The target is metallo-beta-lactamase domain-containing protein 1 from Schistocephalus solidus: MYRFVCVRPGNANTSSDGIFSAECSISLILGAFNILFDPGSPWDGLLITKMLSDHGLKSSEVAFVVCSHPHIDHVGNLNFFPDATIVVGTEVTKHDELYQHPISYNNPFRIDDKVEIIFTPGHTESDVSLVVRDTEDYGTVVLTGDVFENEHDIGQPSLWMNNSINPALQDQSRKNLLKIADYIVPGHGAAFHVSDVSNII

The starting binder is a nanobody: QVQLVESGGGLVQPGGSLRLSCVDSRSIFSRYSKNWYRQAPGKERELVAALSYTGTPFYADSVKGRFTISRDNAKNTVYLQMRDLKPEDTAVYYCNLKSELSRFGLPWGQGTQVTVSS

This is the structural model for those sequences.
Amino acid sequence: MYRFVCVRPGNANTSSDGIFSAECSISLILGAFNILFDPGSPWDGLLITKMLSDHGLKSSEVAFVVCSHPHIDHVGNLNFFPDATIVVGTEVTKHDELYQHPISYNNPFRIDDKVEIIFTPGHTESDVSLVVRDTEDYGTVVLTGDVFENEHDIGQPSLWMNNSINPALQDQSRKNLLKIADYIVPGHGAAFHVSDVSNII
Amino acid sequence: QVQLVESGGGLVQPGGSLRLSCVDSRSIFSRYSKNWYRQAPGKERELVAALSYTGTPFYADSVKGRFTISRDNAKNTVYLQMRDLKPEDTAVYYCNLKSELSRFGLPWGQGTQVTVSS
Repeated sequence: MYRFVCVRPGNANTSSDGIFSAECSISLILGAFNILFDPGSPWDGLLITKMLSDHGLKSSEVAFVVCSHPHIDHVGNLNFFPDATIVVGTEVTKHDELYQHPISYNNPFRIDDKVEIIFTPGHTESDVSLVVRDTEDYGTVVLTGDVFENEHDIGQPSLWMNNSINPALQDQSRKNLLKIADYIVPGHGAAFHVSDVSNII
Repeated sequence: QVQLVESGGGLVQPGGSLRLSCVDSRSIFSRYSKNWYRQAPGKERELVAALSYTGTPFYADSVKGRFTISRDNAKNTVYLQMRDLKPEDTAVYYCNLKSELSRFGLPWGQGTQVTVSS
């Protein structure tokens, strides 16, 4: 049985001076395989290692590091996990092997019978989401990166549409994820129960 | 200095048509998604139409069936054909180009005013 651990809920804002600041959500999935999802910006390494240590883990015990898409705030700290299977968007590598069949609609990356990485494009052309079934406290947890920016983007679509490379694809990815998730971890906000937002859909 | 240039706005009666154009002088136009936004006075800027660099269109619900986005990569131009214009379409219209490699689009142009009134 897998457990979801929030390392940090994400955020994003623009100051009055027009300066955009963002921190992505950083998440751990603990169980048969330990998985780090969206390893943050370069300066988040101490936060990640402290959270691993709080759960009795070394970085060497993380089997998978999954970056939802290749934006700068979602791809940090990979050098701490040299023996992990590393996923950046649809690309999968372990050590110096680059897998020849990237993640696609017809080629999800299955970790086990409860955990898979699926193709959910639209924020970029290469977004993936992590699906974790039968979690201890949350049912099916889906970690989406920026396919969902935060829980408020359901009621205010401009929050995700304005950042989308392909809004038609992202809309379809969002709909597909809402069908399977009980609990969504968005890219720049706190995780939320799908039942809490289903009245707005 | 390289910038986006919108044109084709104007004053039109309800039910009328306009075609907006946006020209980008940079040579990387084909690799960007193409977007039209509008901003009415006192409102936030909203996405109206988008065209992925592979050609997939998207339209806001308020304009579906009335507006058509298209491109000419050889001329570095994106178009917005607007038909059946309504008073609520009155706004400054902006184009914006986005790369998948960055969260932000390119700098905004000055926009083109569309006014729909009898």

The site combines a helix-and-loop stretch of the target, from Met161 to Asp171, with loops carrying His71, Asp73, Thr124 and Glu125. Numbering is sequential along each chain rather than by an antibody scheme, and residues belong to the binder unless marked as the target's. All structures and outcomes here come from a structural model, so they are plausible predictions that no experiment has checked.

## Candidate 1

Problem. The starting binder is the current lead. Tyr53 hydrogen-bonds to and rests against target Glu125, while Phe104 lies against target Phe20. What follows from Tyr53 to Glu and Phe104 to Tyr?

Solution. The pair is a predicted loss. The candidate cannot be placed reliably, so its contacts are unknown. Repulsion between Glu53 and target Glu125 is a plausible cause, though the hydroxyl added at 104 may contribute.

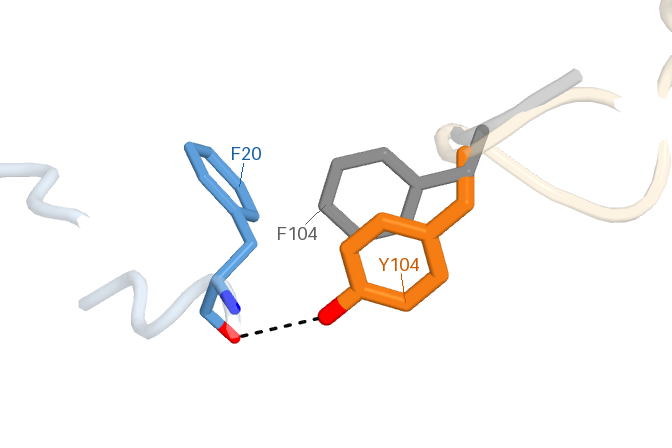
Phe104 to Tyr beside target Phe20, with the old side chain gray, the new one orange and the target blue. These views use one predicted model apiece and draw its polar contacts as dashes; a bond that most other predictions lack is treated as absent in the text.

## Candidate 2

Problem. Ser33 sits against target Ile165, and Phe104 against target Phe20. How do Ser33 to Met and Phe104 to Val fare?

Solution. They are strongly disfavored by the calculation, which finds no dependable binding geometry. Methionine may crowd target Ile165, while valine offers less surface than an aromatic ring.

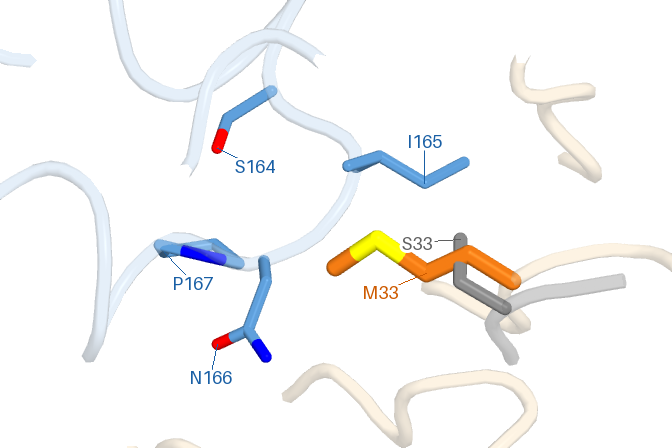
Ser33 to Met near target Ile165 and Asn166.

## Candidate 3

Problem. Lys34 has no lasting target contact, and Thr56 grazes target Asn166. What do Lys34 to Pro and Thr56 to Asp do?

Solution. The candidate underperforms in silico, and its placement is uncertain. Proline removes a backbone hydrogen-bond donor and may distort the end of CDR1, the first binding loop.

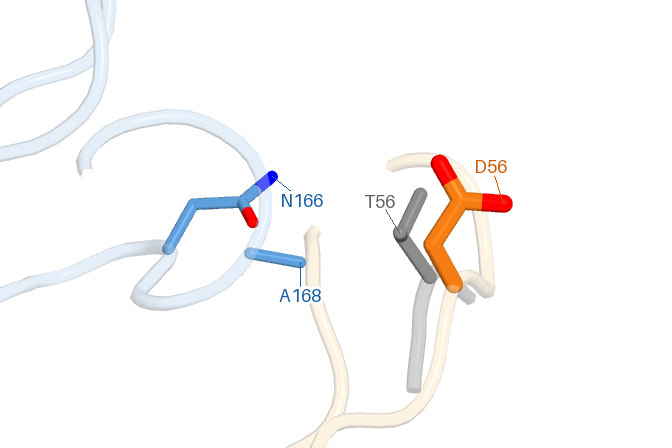
Thr56 to Asp near target Asn166 and Ala168.

## Candidate 4

Problem. Ser52 brushes target Ile165 and Asn166, and Ser102 brushes target His71. What is expected of Ser52 to Leu with Ser102 to Tyr?

Solution. The result is a large predicted loss, with no trustworthy model of the complex. One or both serines may occupy spaces too tight for a bulky replacement.

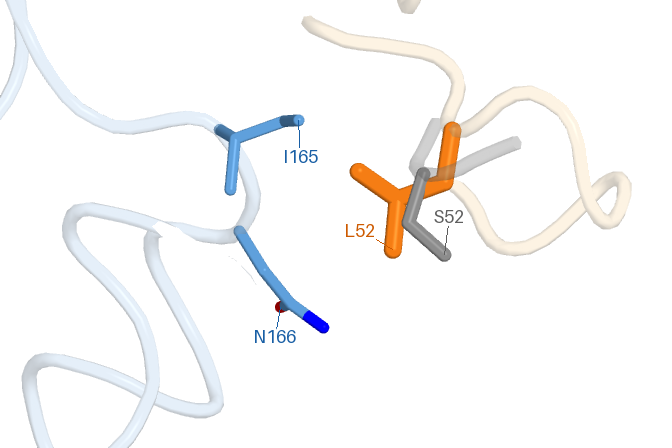
Ser52 to Leu beside target Ile165 and Asn166.

## Candidate 5

Problem. Tyr53 hydrogen-bonds to target Glu125, while Thr56 and Ser99 lightly touch target Asn166 and Ile165, respectively. How do Tyr53 to Arg, Thr56 to Asp and Ser99 to Asn perform?

Solution. They are predicted to stabilize the complex, and all three enter the current lead. Arg53 forms a salt bridge with target Glu125, Asp56 hydrogen-bonds to target Asn166, and Asn99 remains marginal. Elsewhere, Arg103 trades a salt bridge with target Glu149 for one with target Asp73, and Glu100 loses its packing against target Ile165. The complementary polar pairs in CDR2 probably help, though no edit is isolated. Since Asp56 is tolerated here, proline becomes the likelier culprit in candidate 3.

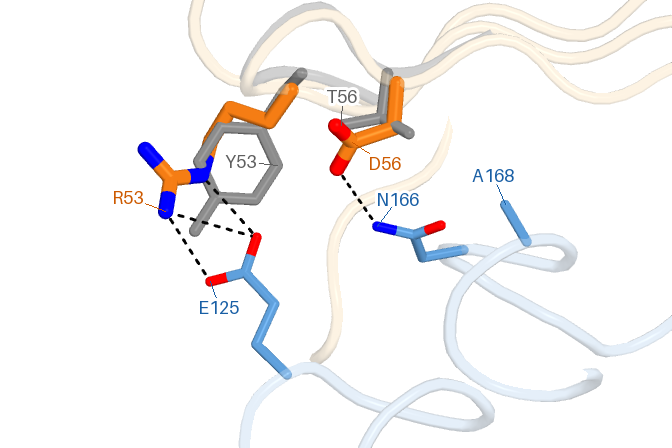
Tyr53 to Arg and Thr56 to Asp with target Glu125, Asn166 and Ala168.

## Candidate 6

Problem. Asp56 hydrogen-bonds to target Asn166, and Arg103 leans on target His71 while pairing with target Asp73. What comes of Asp56 to Gln and Arg103 to Glu?

Solution. They are expected to reduce affinity sharply. No reliable arrangement emerges, but reversing the charge at 103 would plausibly turn attraction to target Asp73 into repulsion. The longer Gln56 may also miss its partner.

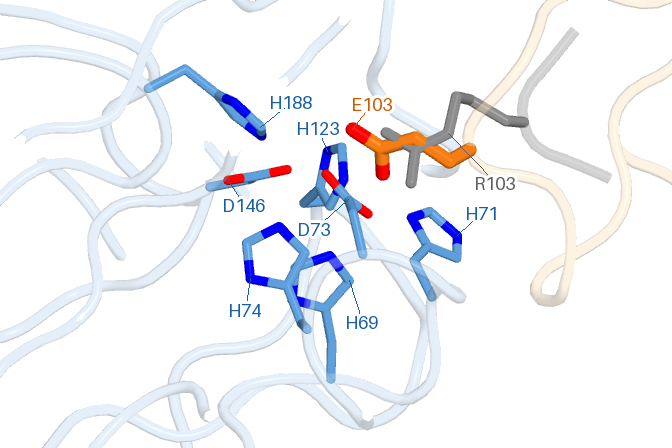
Arg103 to Glu among target His71, Asp73, Asp146 and neighboring histidines.

## Candidate 7

Problem. Arg53 pairs with target Glu125, Phe58 covers target Met161, Pro167 and Ala168, and Phe104 meets target Phe20. What happens with Arg53 to Tyr, Phe58 to Trp and Phe104 to Asp?

Solution. The calculation heavily disfavors the set and leaves its contacts unresolved. Giving up a salt bridge and putting a carboxylate beside an aromatic ring could both be costly; tryptophan's share cannot be separated.

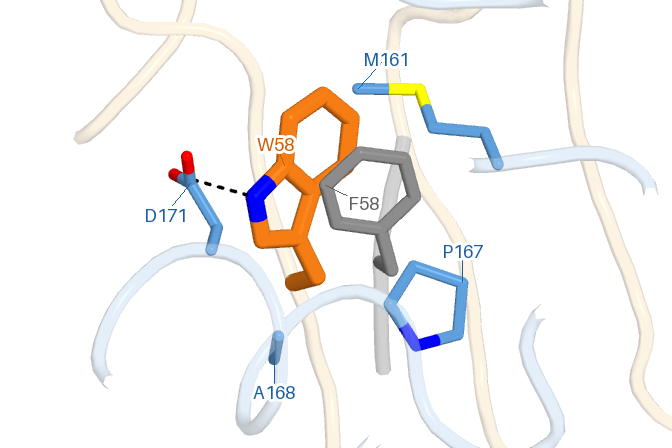
Phe58 to Trp with target Met161, Pro167, Ala168 and Asp171.

## Candidate 8

Problem. Phe58 lies on the nonpolar patch around target Pro167, and Arg103 contacts target His71 and Asp73. How do Phe58 to Trp and Arg103 to Lys compare with the current lead?

Solution. They underperform in silico. Trp58 covers the same patch, and Lys103 keeps both partners while adding target Phe20 and a salt bridge to target Asp146. Leu47, however, comes off target Pro167, perhaps displaced by the larger ring. The contacts do not clearly explain the loss.

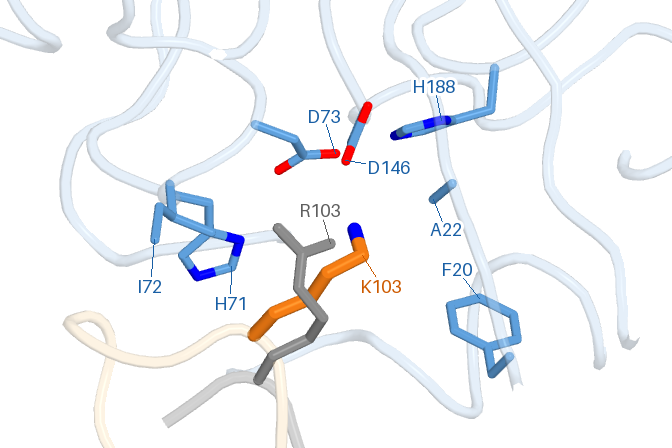
Arg103 to Lys with target Phe20, His71, Asp73 and Asp146.

## Candidate 9

Problem. Asp56 hydrogen-bonds to target Asn166, Phe58 covers the nonpolar patch, and Asn99 skims target Ile165. What results from Asp56 to Leu, Phe58 to Asn and Asn99 to His?

Solution. A steep loss is predicted, without a settled binding mode. The chemistry looks mismatched: leucine's side chain cannot hydrogen-bond, and asparagine is poor cover for a hydrophobic surface. The role of His99 is unclear.

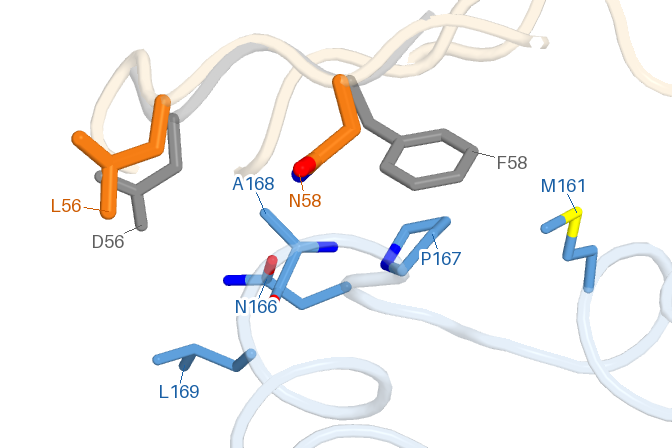
Phe58 to Asn and Asp56 to Leu, overlaid on the earlier design's pose, near target Met161, Asn166 and Pro167.

## Candidate 10

Problem. Phe29 makes no persistent target contact, and Pro57 just reaches target Ala168. What is the effect of Phe29 to Leu and Pro57 to Leu?

Solution. The pair is favored by the calculation and joins the current lead. Neither leucine adds a contact, and the Glu100 backbone loses its hydrogen bond to target His71, so the contacts do not account for the gain. A change in loop shape is one possibility.

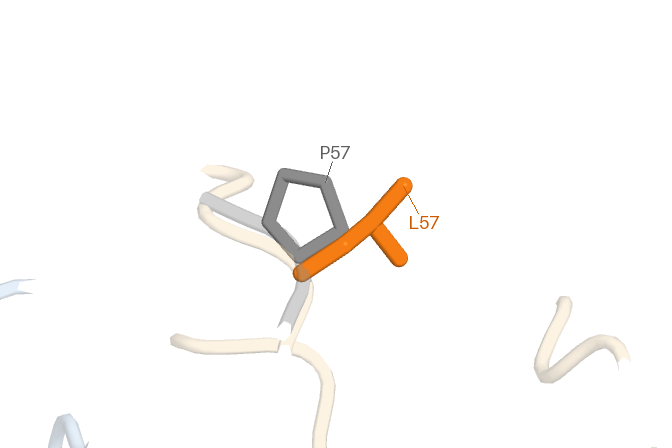
Pro57 to Leu, with no target residue near enough to draw.

## Candidate 11

Problem. Ser33 grazes target Ile165, Leu57 grazes target Ala168, and Lys98 hydrogen-bonds to the backbone of target Asn162. How do Ser33 to Leu, Leu57 to Phe and Lys98 to Ile turn out?

Solution. They are predicted to destabilize the complex greatly, and the binder's position is uncertain. Isoleucine cannot replace lysine's hydrogen bond, and bulk at 33 is again a suspect.

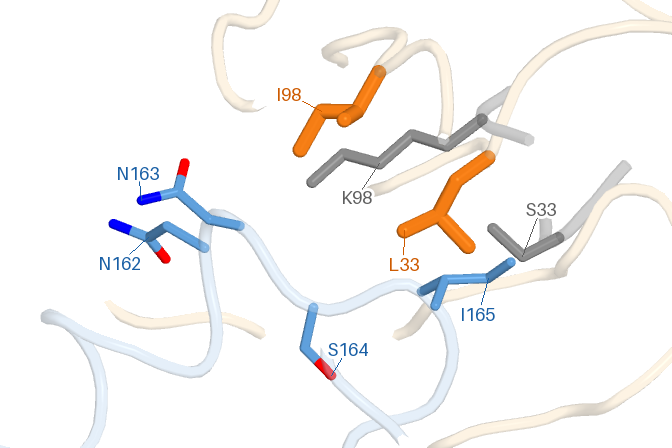
Lys98 to Ile and Ser33 to Leu beside target Asn162 through Ile165.

## Candidate 12

Problem. Ser33 skims target Ile165, Ser52 rests on target Asn166, and Arg103 engages target His71 and Asp73. What do Ser33 to Asn, Ser52 to Asp and Arg103 to Tyr yield?

Solution. They yield a large predicted loss. Asn33 hydrogen-bonds to the backbone of target Ile165, Asp52 to target Asn166, and Glu100 to target His71 and Ser126. Tyr103 lies against target Phe20 and His71 but forms no salt bridge, and Ala50 leaves target Pro167. The lost charge pair and packing may outweigh the new hydrogen bonds, which must compete with water.

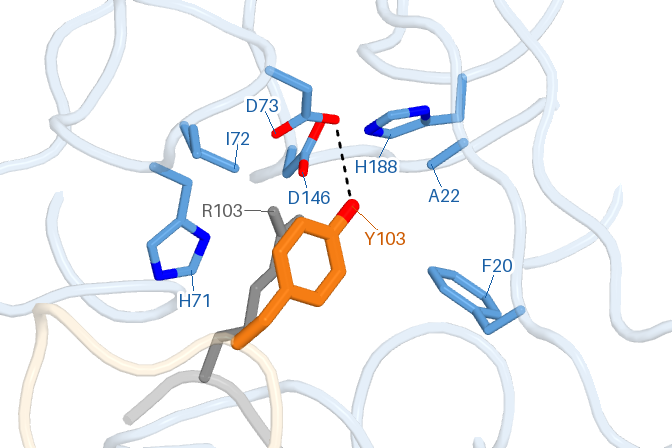
Arg103 to Tyr among target Phe20, His71 and Asp73.

## Candidate 13

Problem. Ser33 and Asn99 each make glancing contact with target Ile165. What follows from Ser33 to Arg and Asn99 to Phe?

Solution. The candidate underperforms badly in silico and cannot be positioned with confidence. Two large side chains may overfill the space around target Ile165, since light contact need not mean spare room.

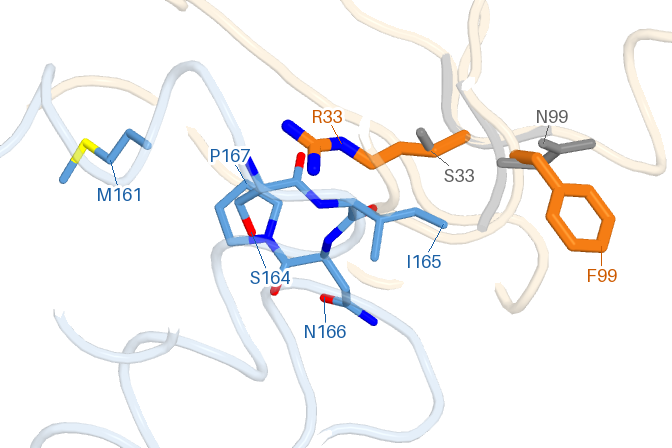
Ser33 to Arg and Asn99 to Phe, superimposed on the earlier design's pose, around target Ile165.

## Candidate 14

Problem. Arg53 forms a salt bridge with target Glu125, and Asn99 brushes target Ile165. How do Arg53 to Tyr and Asn99 to Ser fare?

Solution. These reversions are expected to reduce affinity substantially. Tyr53 again hydrogen-bonds to and rests on target Glu125, while Ser99 stays peripheral. Glu44 gains a hydrogen bond to target Gln156, and the Leu47 backbone loses one to target Asn162. The missing salt bridge is the likeliest cause, although position 99 could matter indirectly.

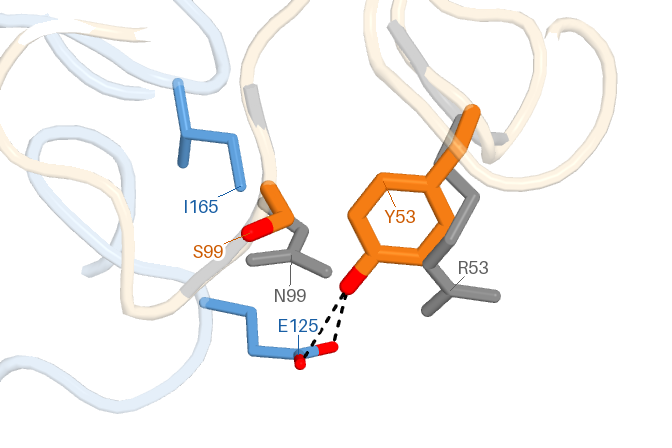
Arg53 to Tyr and Asn99 to Ser with target Glu125 and Ile165.

## Candidate 15

Problem. Ser52 touches target Asn166, Lys98 bonds to the backbone of target Asn162, and Arg103 pairs with target Asp73. What comes of Ser52 to Thr, Lys98 to Tyr and Arg103 to Leu?

Solution. The calculation strongly disfavors them and gives no dependable contacts. Removing two positive charges from CDR3 probably costs both the backbone hydrogen bond and the salt bridge.

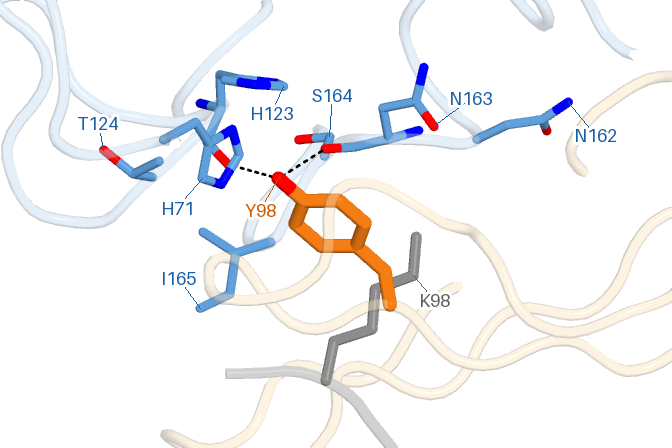
Lys98 to Tyr near target His71, Asn162 and Ile165.

## Candidate 16

Problem. Ala50 sits against target Pro167, and Leu57 skims target Ala168. What happens with Ala50 to Asp and Leu57 to Pro?

Solution. A loss is predicted. Both positions keep their contacts, Phe58 reaches target Asp171, and Arg103 hydrogen-bonds to target His71, while Glu100 loses a hydrogen bond to target Ser126. Burying a charge against target Pro167 may be costly, and restoring Pro57 may undo part of candidate 10's gain.

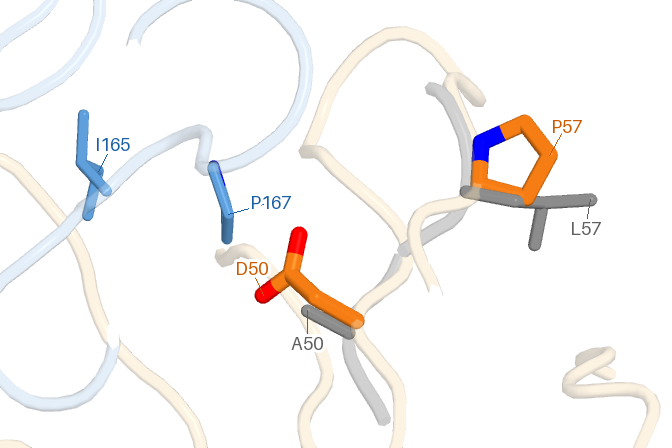
Ala50 to Asp and Leu57 to Pro with target Ile165 and Pro167.

## Candidate 17

Problem. Phe58 covers the nonpolar patch. Glu100 rests on target Thr124 and hydrogen-bonds to target Ser126 and the backbone of target Glu125, close to that residue's negative charge. What do Phe58 to Leu and Glu100 to Ile do?

Solution. They are predicted to destabilize the complex severely. Leu58 misses target Met161, and Ile100 touches target Glu125 without hydrogen-bonding. Tyr37, Arg45 and Leu47 lose hydrogen bonds to target Asn162, though Glu44 gains one to target Gln156. Any relief from repulsion seems too small to offset these losses.

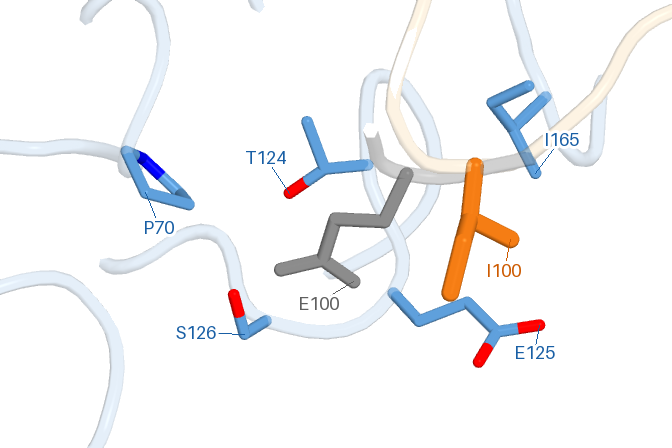
Glu100 to Ile beside target Thr124, Glu125 and Ser126.

## Candidate 18

Problem. Ser33 grazes target Ile165, and Glu100 contacts target Thr124, Glu125 and Ser126. How do Ser33 to Gly and Glu100 to Asp perform?

Solution. The candidate outperforms the current lead in silico and replaces it. Gly33 has no lasting contact. Asp100 nestles against target Thr124 and Glu125, keeping the backbone hydrogen bond and the nearby like charge, but not the bond to target Ser126. Lys98 now meets target Ile165, Phe58 reaches target Asp171, and Arg103 hydrogen-bonds to target His71, while Tyr37 loses its hydrogen bond to target Asn162. The two smaller residues may together allow a closer fit.

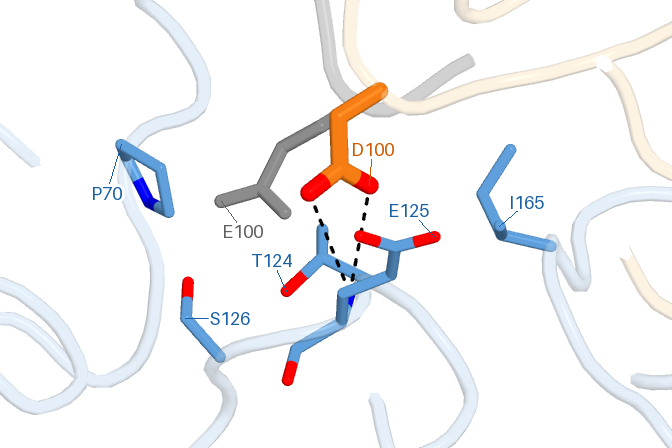
Glu100 to Asp beside target Thr124, Glu125 and Ser126.

## The resulting design

Candidate 18 is the best overall, a large predicted gain over the start: QVQLVESGGGLVQPGGSLRLSCVDSRSILSRYGKNWYRQAPGKERELVAALSRTGDLFYADSVKGRFTISRDNAKNTVYLQMRDLKPEDTAVYYCNLKNDLSRFGLPWGQGTQVTVSS

It carries Phe29 to Leu, Ser33 to Gly, Tyr53 to Arg, Thr56 to Asp, Pro57 to Leu, Ser99 to Asn and Glu100 to Asp.

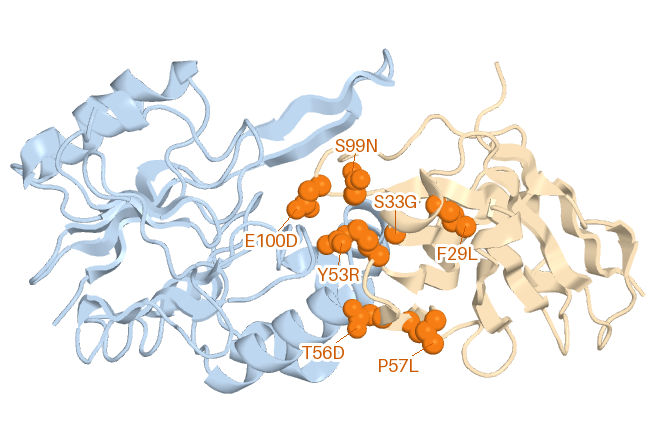
The final complex, with the target pale blue, the binder pale orange and side chains that differ from the start as orange spheres.

## What this target wants

Because edits always come in groups, preferences at single positions are inferences. The predictions favor arginines at 53 and 103, facing target Glu125 and Asp73. They also favor hydrogen-bonding side chains: Ser52 and Asp56 for target Asn166, Lys98 for the backbone of target Asn162, and Asp100 for the backbone of target Glu125. Phe58, Leu47 and Ala50 supply nonpolar cover around target Met161 and Pro167, while framework residues Tyr37, Arg45 and Leu47 hold target Asn162.

The predictions disfavor candidates with bulk at 33 or 52, acids at 50, 53 or 103, hydrophobic replacements at 98, 100 or 103, or any of the tested substitutes for Phe58 and Phe104.